# Replacements in a minibinder against a Paenibacillus MarR regulator

The target is a MarR family DNA-binding transcriptional regulator from Paenibacillus.

Target sequence: MMPEPSSESIGFLIGQTHRKMANLLSIRLREHDITTEQFSVLYRLHDEDGISQKEIAARSVKDQPTIARILDCLIRKNLVRKEINQNDRRSFQVYLTLQGREKIELMIPIENMTLQDIFGDMEAAELDMFRQIHERLQDRLGLLLEEGERS

Starting binder sequence: GEKRRRFLKLRRAVERQVKIARRKREKGKAYPSPEEAYNYFEVSAAYSTGVKIESEELREALSELARAVAEGASDEEIDRAAERFLRLVEEAL

A model of the two together, with the target as the first chain:
Amino acid sequence: MMPEPSSESIGFLIGQTHRKMANLLSIRLREHDITTEQFSVLYRLHDEDGISQKEIAARSVKDQPTIARILDCLIRKNLVRKEINQNDRRSFQVYLTLQGREKIELMIPIENMTLQDIFGDMEAAELDMFRQIHERLQDRLGLLLEEGERS
Amino acid sequence: GEKRRRFLKLRRAVERQVKIARRKREKGKAYPSPEEAYNYFEVSAAYSTGVKIESEELREALSELARAVAEGASDEEIDRAAERFLRLVEEAL
């Protein structure tokens, strides 16, 4: 039988940690005039350019109206652009502009520095265990979310 | 002023990593690689102060600090390397 970890639920603790990590990254990205939400979208496009808005939403675990709002901001900042999908004229593919690619490439090292500040004192085995637990939770959440969508 | 505040931010980042390195040495654990330490300090300098590591002297100082931290050098060697690096960044401001 597992002991209770603390007086707070583990779900609250996960949310609290995420919010604090996001806030720290937001502070460190402030001089780039990019929110952590905007950073996340730019990062997805840096990883794979030319994907649809629907795919960005799925990979970001955000609804499409939220992604549309973020993309509109990034388009106004000339960091991304949309092109009509030649194979499906009712959809758009989203690309980084040259400025967008330059911007995300400046910000990725700041995120890496921030992660080293957060996790640098942890032992490699602890971090590996954390990643494995995270992956198992993500897999289970994926299945449960699919079940909920069918209901 | 502003340059002093930005430099002090870098000093705090360097001191934090030195403390982590000492703690890991005491436990018989390796700090991340010399390359990872180098990248951390390089990014920290640029982020905090705007100073890019472009001169040979800065690159040498950063390499010495990164190696000392990652490979568990004596406290005196780490402190000396940290102060040299910080002094050179301050001079470049």

All structures and binding outcomes here are computed predictions, not measurements.

## Round 1: Lys29Ile + Glu36Gly

Once Lys29Ile + Glu36Gly is introduced, binding is expected to decrease relative to the template, the best design so far and here the starting sequence. The binder's loop residue Lys29 only grazes target Glu123, and its Glu36, on helix 2, only grazes target Gln116. The variant cannot be placed reliably on the target. Such marginal contacts explain little, though glycine may destabilize the helix. The template stays.

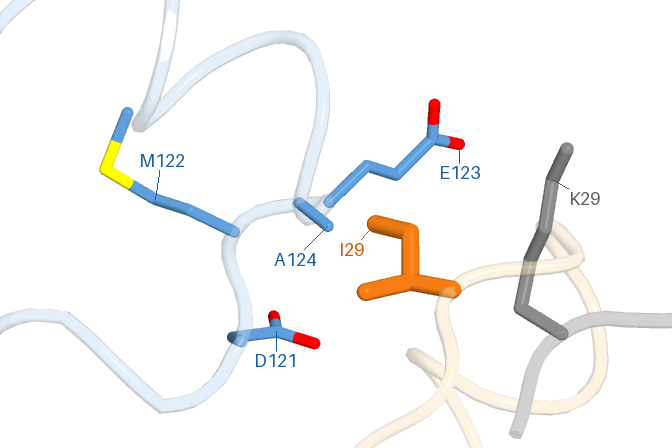
Lys29Ile laid onto the template's pose, with the old side chain gray, the new one orange, and target Asp121, Met122, Glu123 and Ala124 blue. Only one of the repeated predictions is pictured each time, with dashes for its possible hydrogen bonds; the text goes by what most predictions agree on, which may be fewer bonds.

## Round 2: Lys24Arg + Lys29Arg

With Lys24Arg + Lys29Arg, the binder may well bind just as before, according to the prediction. On binder helix 1, Lys24 hydrogen-bonds to the backbone of target Gly120 and rests against Asp121. Arginine keeps that bond and adds one to the target's Met122 backbone, but loses the packing. Binder Arg29 still only brushes target Glu123, while binder Gln17 gains a hydrogen bond to target Gln116. Both replacements preserve positive charge, and the gains and losses seem to cancel. Neither is kept.

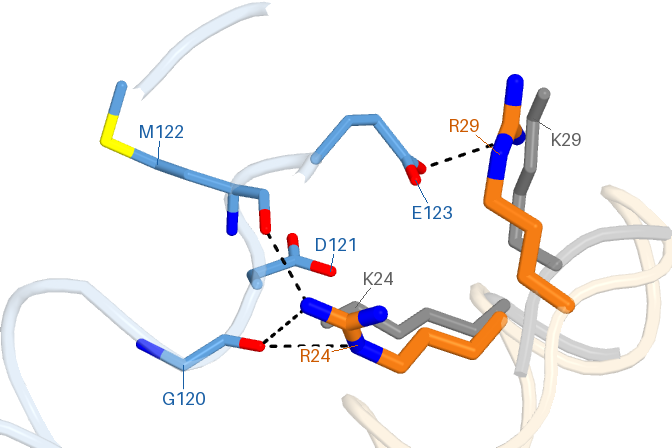
Lys24Arg + Lys29Arg beside target Gly120, Asp121, Met122 and Glu123.

## Round 3: Glu36Lys + Tyr47Phe

Glu36Lys + Tyr47Phe gives what is predicted to be a poorer binder than the template. Tyr47, on binder helix 2, lies against target Arg28 and Met113, and phenylalanine keeps its ring without the hydroxyl. Glu36Lys reverses a charge at the rim, near target Gln116. No dependable bound arrangement emerges, so either change could be responsible, and both are dropped.

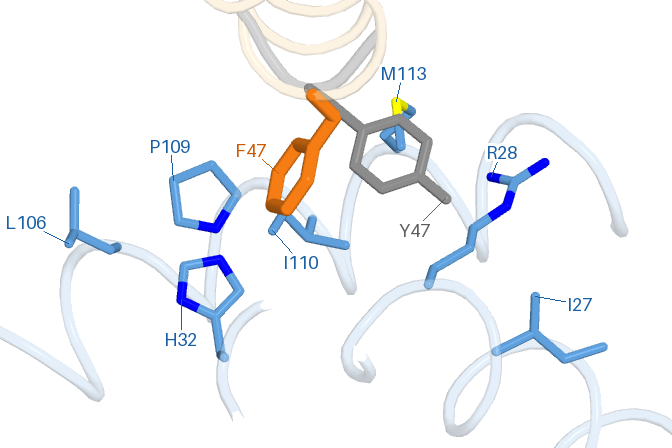
Tyr47Phe laid onto the template's pose, with target residues including Arg28, Ile110 and Met113.

## Round 4: Ile20Arg + Arg23Tyr

The predicted effect of Ile20Arg + Arg23Tyr on binding is negative. On binder helix 1, Ile20 sits against the target loop at Gly120 and Asp121, and Arg23 forms a salt bridge with that aspartate. The variant's placement is uncertain. Tyrosine cannot make the salt bridge, and moving the positive charge a helical turn earlier apparently does not compensate. The template is unchanged.

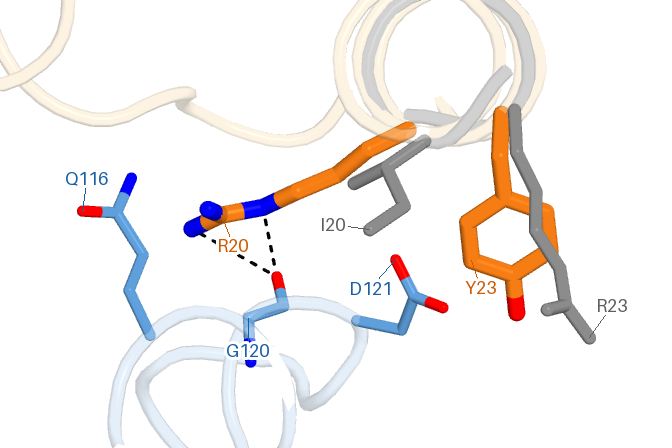
Ile20Arg + Arg23Tyr near target Gln116, Gly120 and Asp121.

## Round 5: Tyr40Gln + Tyr47Arg

If Tyr40Gln + Tyr47Arg is made, binding is expected to be compromised. Tyr40, on binder helix 2, covers target Met113, Gln116 and Asp117 and hydrogen-bonds to the aspartate. The pair removes both aromatic rings from target Met113 and could put a positive charge beside target Arg28. Lost packing and repulsion are plausible reasons why no convincing complex appears. Both tyrosines remain.

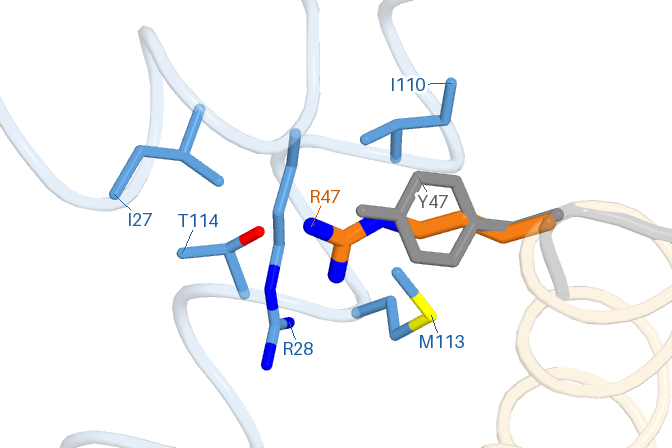
Tyr47Arg superposed on the template's pose, with target residues including Ile27, Arg28 and Met113.

## Round 6: Arg16Ala + Tyr40Thr

The expected effect of Arg16Ala + Tyr40Thr is that binding gets weaker. Arg16, on binder helix 1, forms a salt bridge with target Asp117, although it also lies near the like-charged target Arg28. Alanine removes both attraction and repulsion, and threonine is probably too short to stand in for binder Tyr40. The variant has no clear docking position, perhaps because target Asp117 loses both of these partners together. The pair is discarded.

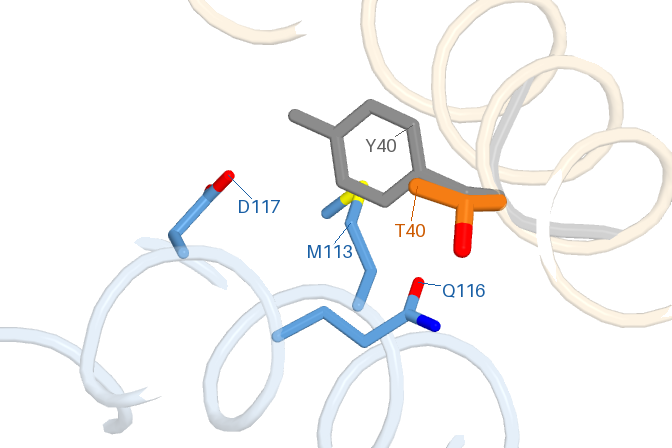
Tyr40Thr laid onto the template's pose, beside target Met113, Gln116 and Asp117.

## Round 7: Lys24Leu + Glu36Asp

Once Lys24Leu + Glu36Asp is in place, binding is expected to decrease relative to the template. Leucine lacks the amino group with which binder Lys24 bonds to the backbone of target Gly120, while Glu36Asp keeps its charge but suits a helix less well. Either could matter, and the modelled complex is too uncertain to separate them. Neither goes forward.

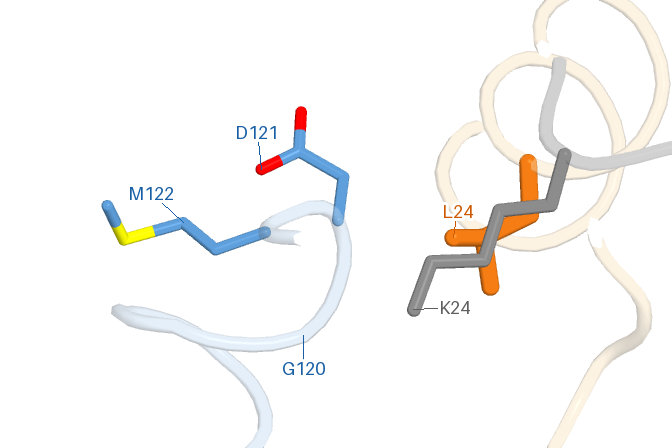
Lys24Leu next to target Gly120, Asp121 and Met122.

## Round 8: Arg16Lys + Lys24His

With Arg16Lys + Lys24His, the binder is predicted to bind less avidly. At binder position 16, lysine keeps the charge but has less reach toward target Asp117. At position 24, histidine is shorter than lysine and mostly neutral, so it may miss the target's Gly120 backbone. The variant finds no trustworthy placement to check these ideas against, and the template stands.

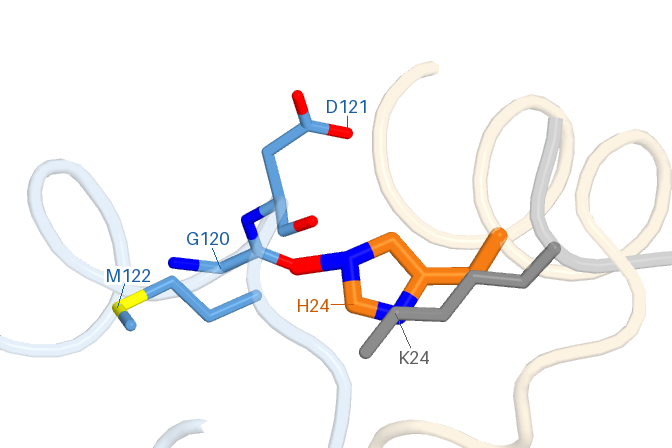
Lys24His alongside target Gly120, Asp121 and Met122.

## Round 9: Tyr31Phe + Val43Thr

Tyr31Phe + Val43Thr gives what is predicted to be a better binder than the template. In the binder's loop, Tyr31 has no consistent target contact, whereas Phe31 leans on target Gln116. On binder helix 2, Thr43 keeps valine's contacts with target Pro109 and Met113 and adds Ile110.

Unchanged binder residues respond too: Gln17 now packs against target Gln116 and hydrogen-bonds to it, and the Ala30 backbone bonds to the same glutamine. A closer fit around that residue may explain the gain, though neither replacement can be credited alone. Both enter the template.

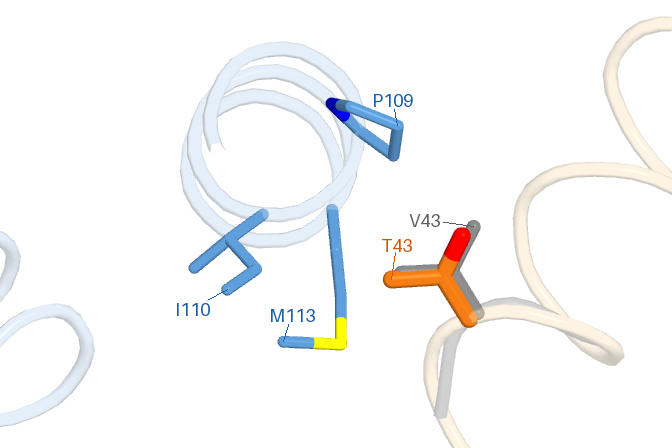
Val43Thr with target Pro109, Ile110 and Met113.

## Round 10: Phe31Ser + Thr43Ile

The computed effect of Phe31Ser + Thr43Ile on binding is strongly negative. Serine removes the ring that meets target Gln116, and isoleucine adds bulk where threonine fits against target Pro109, Ile110 and Met113. The binder no longer settles into a credible position, possibly through lost packing at one site, crowding at the other, or both. The template keeps Phe31 and Thr43.

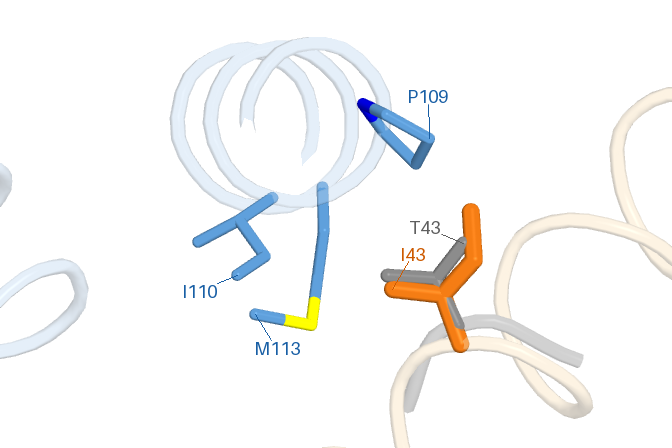
Thr43Ile beside target Pro109, Ile110 and Met113.

## Round 11: Ser44Met + Glu54Thr

If Ser44Met + Glu54Thr is made, binding is expected to improve. Ser44, on binder helix 2, hardly reaches target Met113, while the longer, nonpolar methionine packs against it. Binder position 54, in a loop, makes no lasting contact before or after. The added packing may help, but so may methionine's greater preference for a helix or an indirect effect of removing the glutamate. This variant becomes the template.

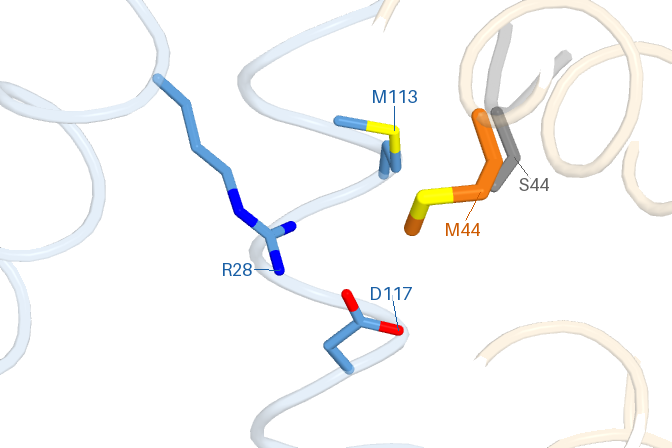
Ser44Met near target Arg28, Met113 and Asp117.

## Round 12: Tyr40Arg + Tyr47Trp

The predicted effect of Tyr40Arg + Tyr47Trp is that binding gets much weaker. Both binder tyrosines that flank target Met113 change again, and again no reliable complex results. Arginine could in principle pair with target Asp117, but it is probably a poor substitute for an aromatic ring lying across the target helix. Tryptophan also needs more room than tyrosine. Neither is retained.

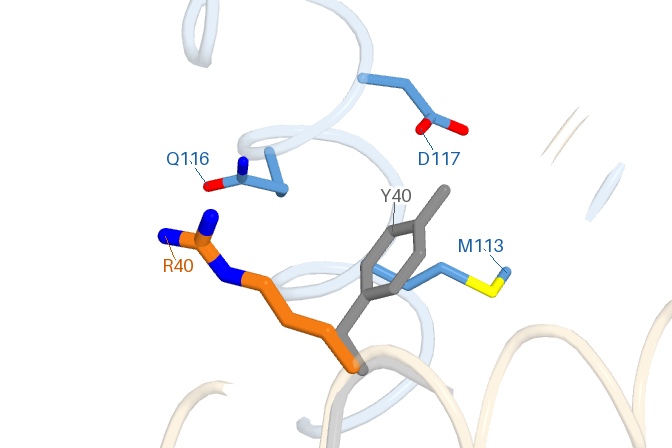
Tyr40Arg overlaid on the template's pose, with target Met113, Gln116 and Asp117.

## Round 13: Met44Ala + Ser48Tyr

Once Met44Ala + Ser48Tyr is introduced, binding is expected to increase relative to the template. Binder Ala44 retains only a faint contact with target Met113. One turn along helix 2, Tyr48 just reaches target Arg28, where serine has no stable contact. These contacts do not readily explain the gain. Alanine and methionine both favor helices more than serine does, so helix stability may matter more here than bulk. Both replacements join the template.

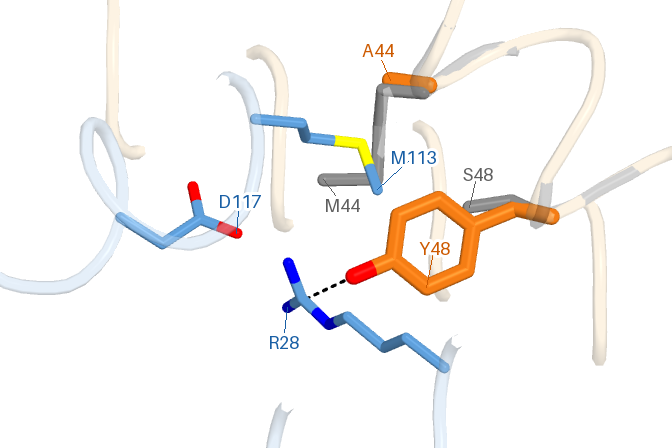
Met44Ala + Ser48Tyr with target Arg28, Met113 and Asp117.

## Round 14: Ala30Ile + Tyr40Phe

With Ala30Ile + Tyr40Phe, the binder is predicted to bind far less avidly. Binder Phe40 still covers target Met113, Gln116 and Asp117, but has no hydroxyl to bond to the aspartate. In the binder's loop, Ile30 loses alanine's backbone hydrogen bond to target Gln116 and merely skims that residue. Since the ring packing survives, one or both hydrogen bonds are probably important. The template does not change.

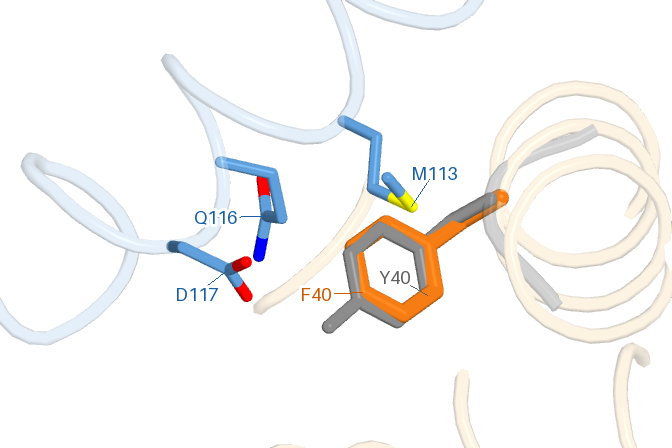
Tyr40Phe beside target Met113, Gln116 and Asp117.

## Round 15: Lys24Arg + Tyr47Trp

Lys24Arg + Tyr47Trp yields what is modelled as a far poorer binder than the template. Binder Lys24 by now bonds to the backbones of both target Gly120 and Met122, so arginine adds no partner and gives up the packing on Asp121. Binder Trp47 still lies against target Arg28 and Met113, and even gains a bond to the Arg28 backbone. The contacts do not explain so large a drop. Round 2 tolerates Lys24Arg, which casts suspicion on the bulky tryptophan, but the background there differs. Both are set aside.

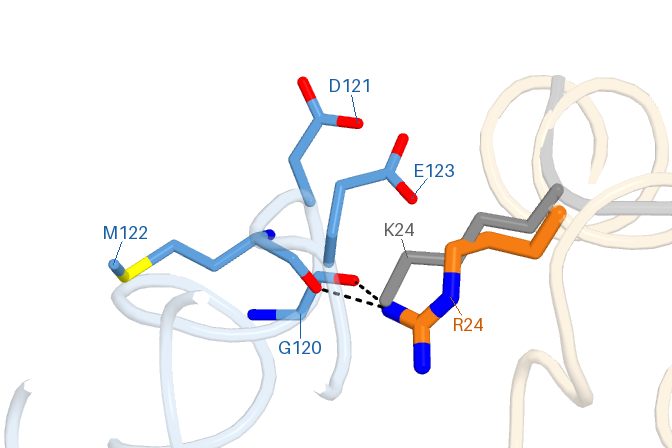
Lys24Arg near target Gly120, Asp121, Met122 and Glu123.

## Round 16: Arg16Lys + Ile20His

The modelled effect of Arg16Lys + Ile20His on binding is negative. Binder Lys16 scarcely reaches target Asp117, and the salt bridge disappears. Binder His20 hydrogen-bonds to target Asp121 but no longer rests on Gly120. Target Gln116 also loses its packing with binder Gln17 and its bond to the binder's Ala30 backbone, suggesting that the disturbance spreads beyond the replaced residues. The template is retained.

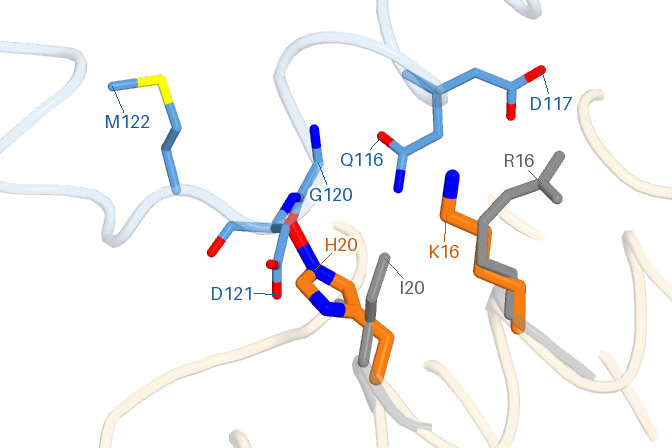
Arg16Lys + Ile20His with target Gln116, Asp117, Gly120, Asp121 and Met122.

## The resulting design and what the target favors

The best design comes from round 13 and is predicted to bind far better than the starting binder. It carries Tyr31Phe + Val43Thr + Ser44Ala + Ser48Tyr + Glu54Thr.

Final binder sequence: GEKRRRFLKLRRAVERQVKIARRKREKGKAFPSPEEAYNYFETAAAYYTGVKITSEELREALSELARAVAEGASDEEIDRAAERFLRLVEEAL

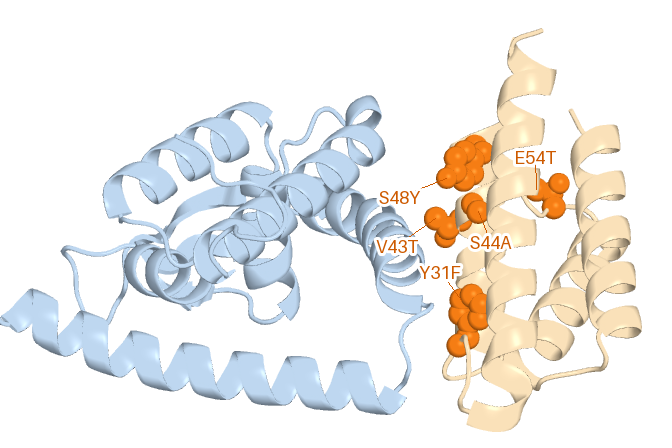
The whole final complex, with the target pale blue, the binder pale orange, and side chains that differ from the start as orange spheres.

Because every round changes two residues, preferences at single positions are inferences. On binder helix 1, the predictions favor long, positive side chains: Arg16 for target Asp117, Arg23 for target Asp121, and Lys24 for the target backbone at Gly120 and Met122. Between them, nonpolar Ile20 rests on the target loop.

Around target Met113, they favor tyrosines at binder positions 40 and 47, with the Tyr40 hydroxyl bonded to target Asp117, and a compact threonine at binder position 43. Nearby on the binder, Ala44 with Tyr48 is the best combination tried. Target Gln116 is best enclosed by the binder's Gln17, Ala30 backbone and Phe31 ring.

The predictions disfavor variants that shorten or neutralize those positive side chains, replace Tyr40 or Tyr47 even with another aromatic, or add bulk at binder positions 30 and 43. Variants replacing binder Glu36 also fare worse, despite its marginal contact. Above all, they favor preserving packing and hydrogen bonds together along the target surface from Met113 to Asp121.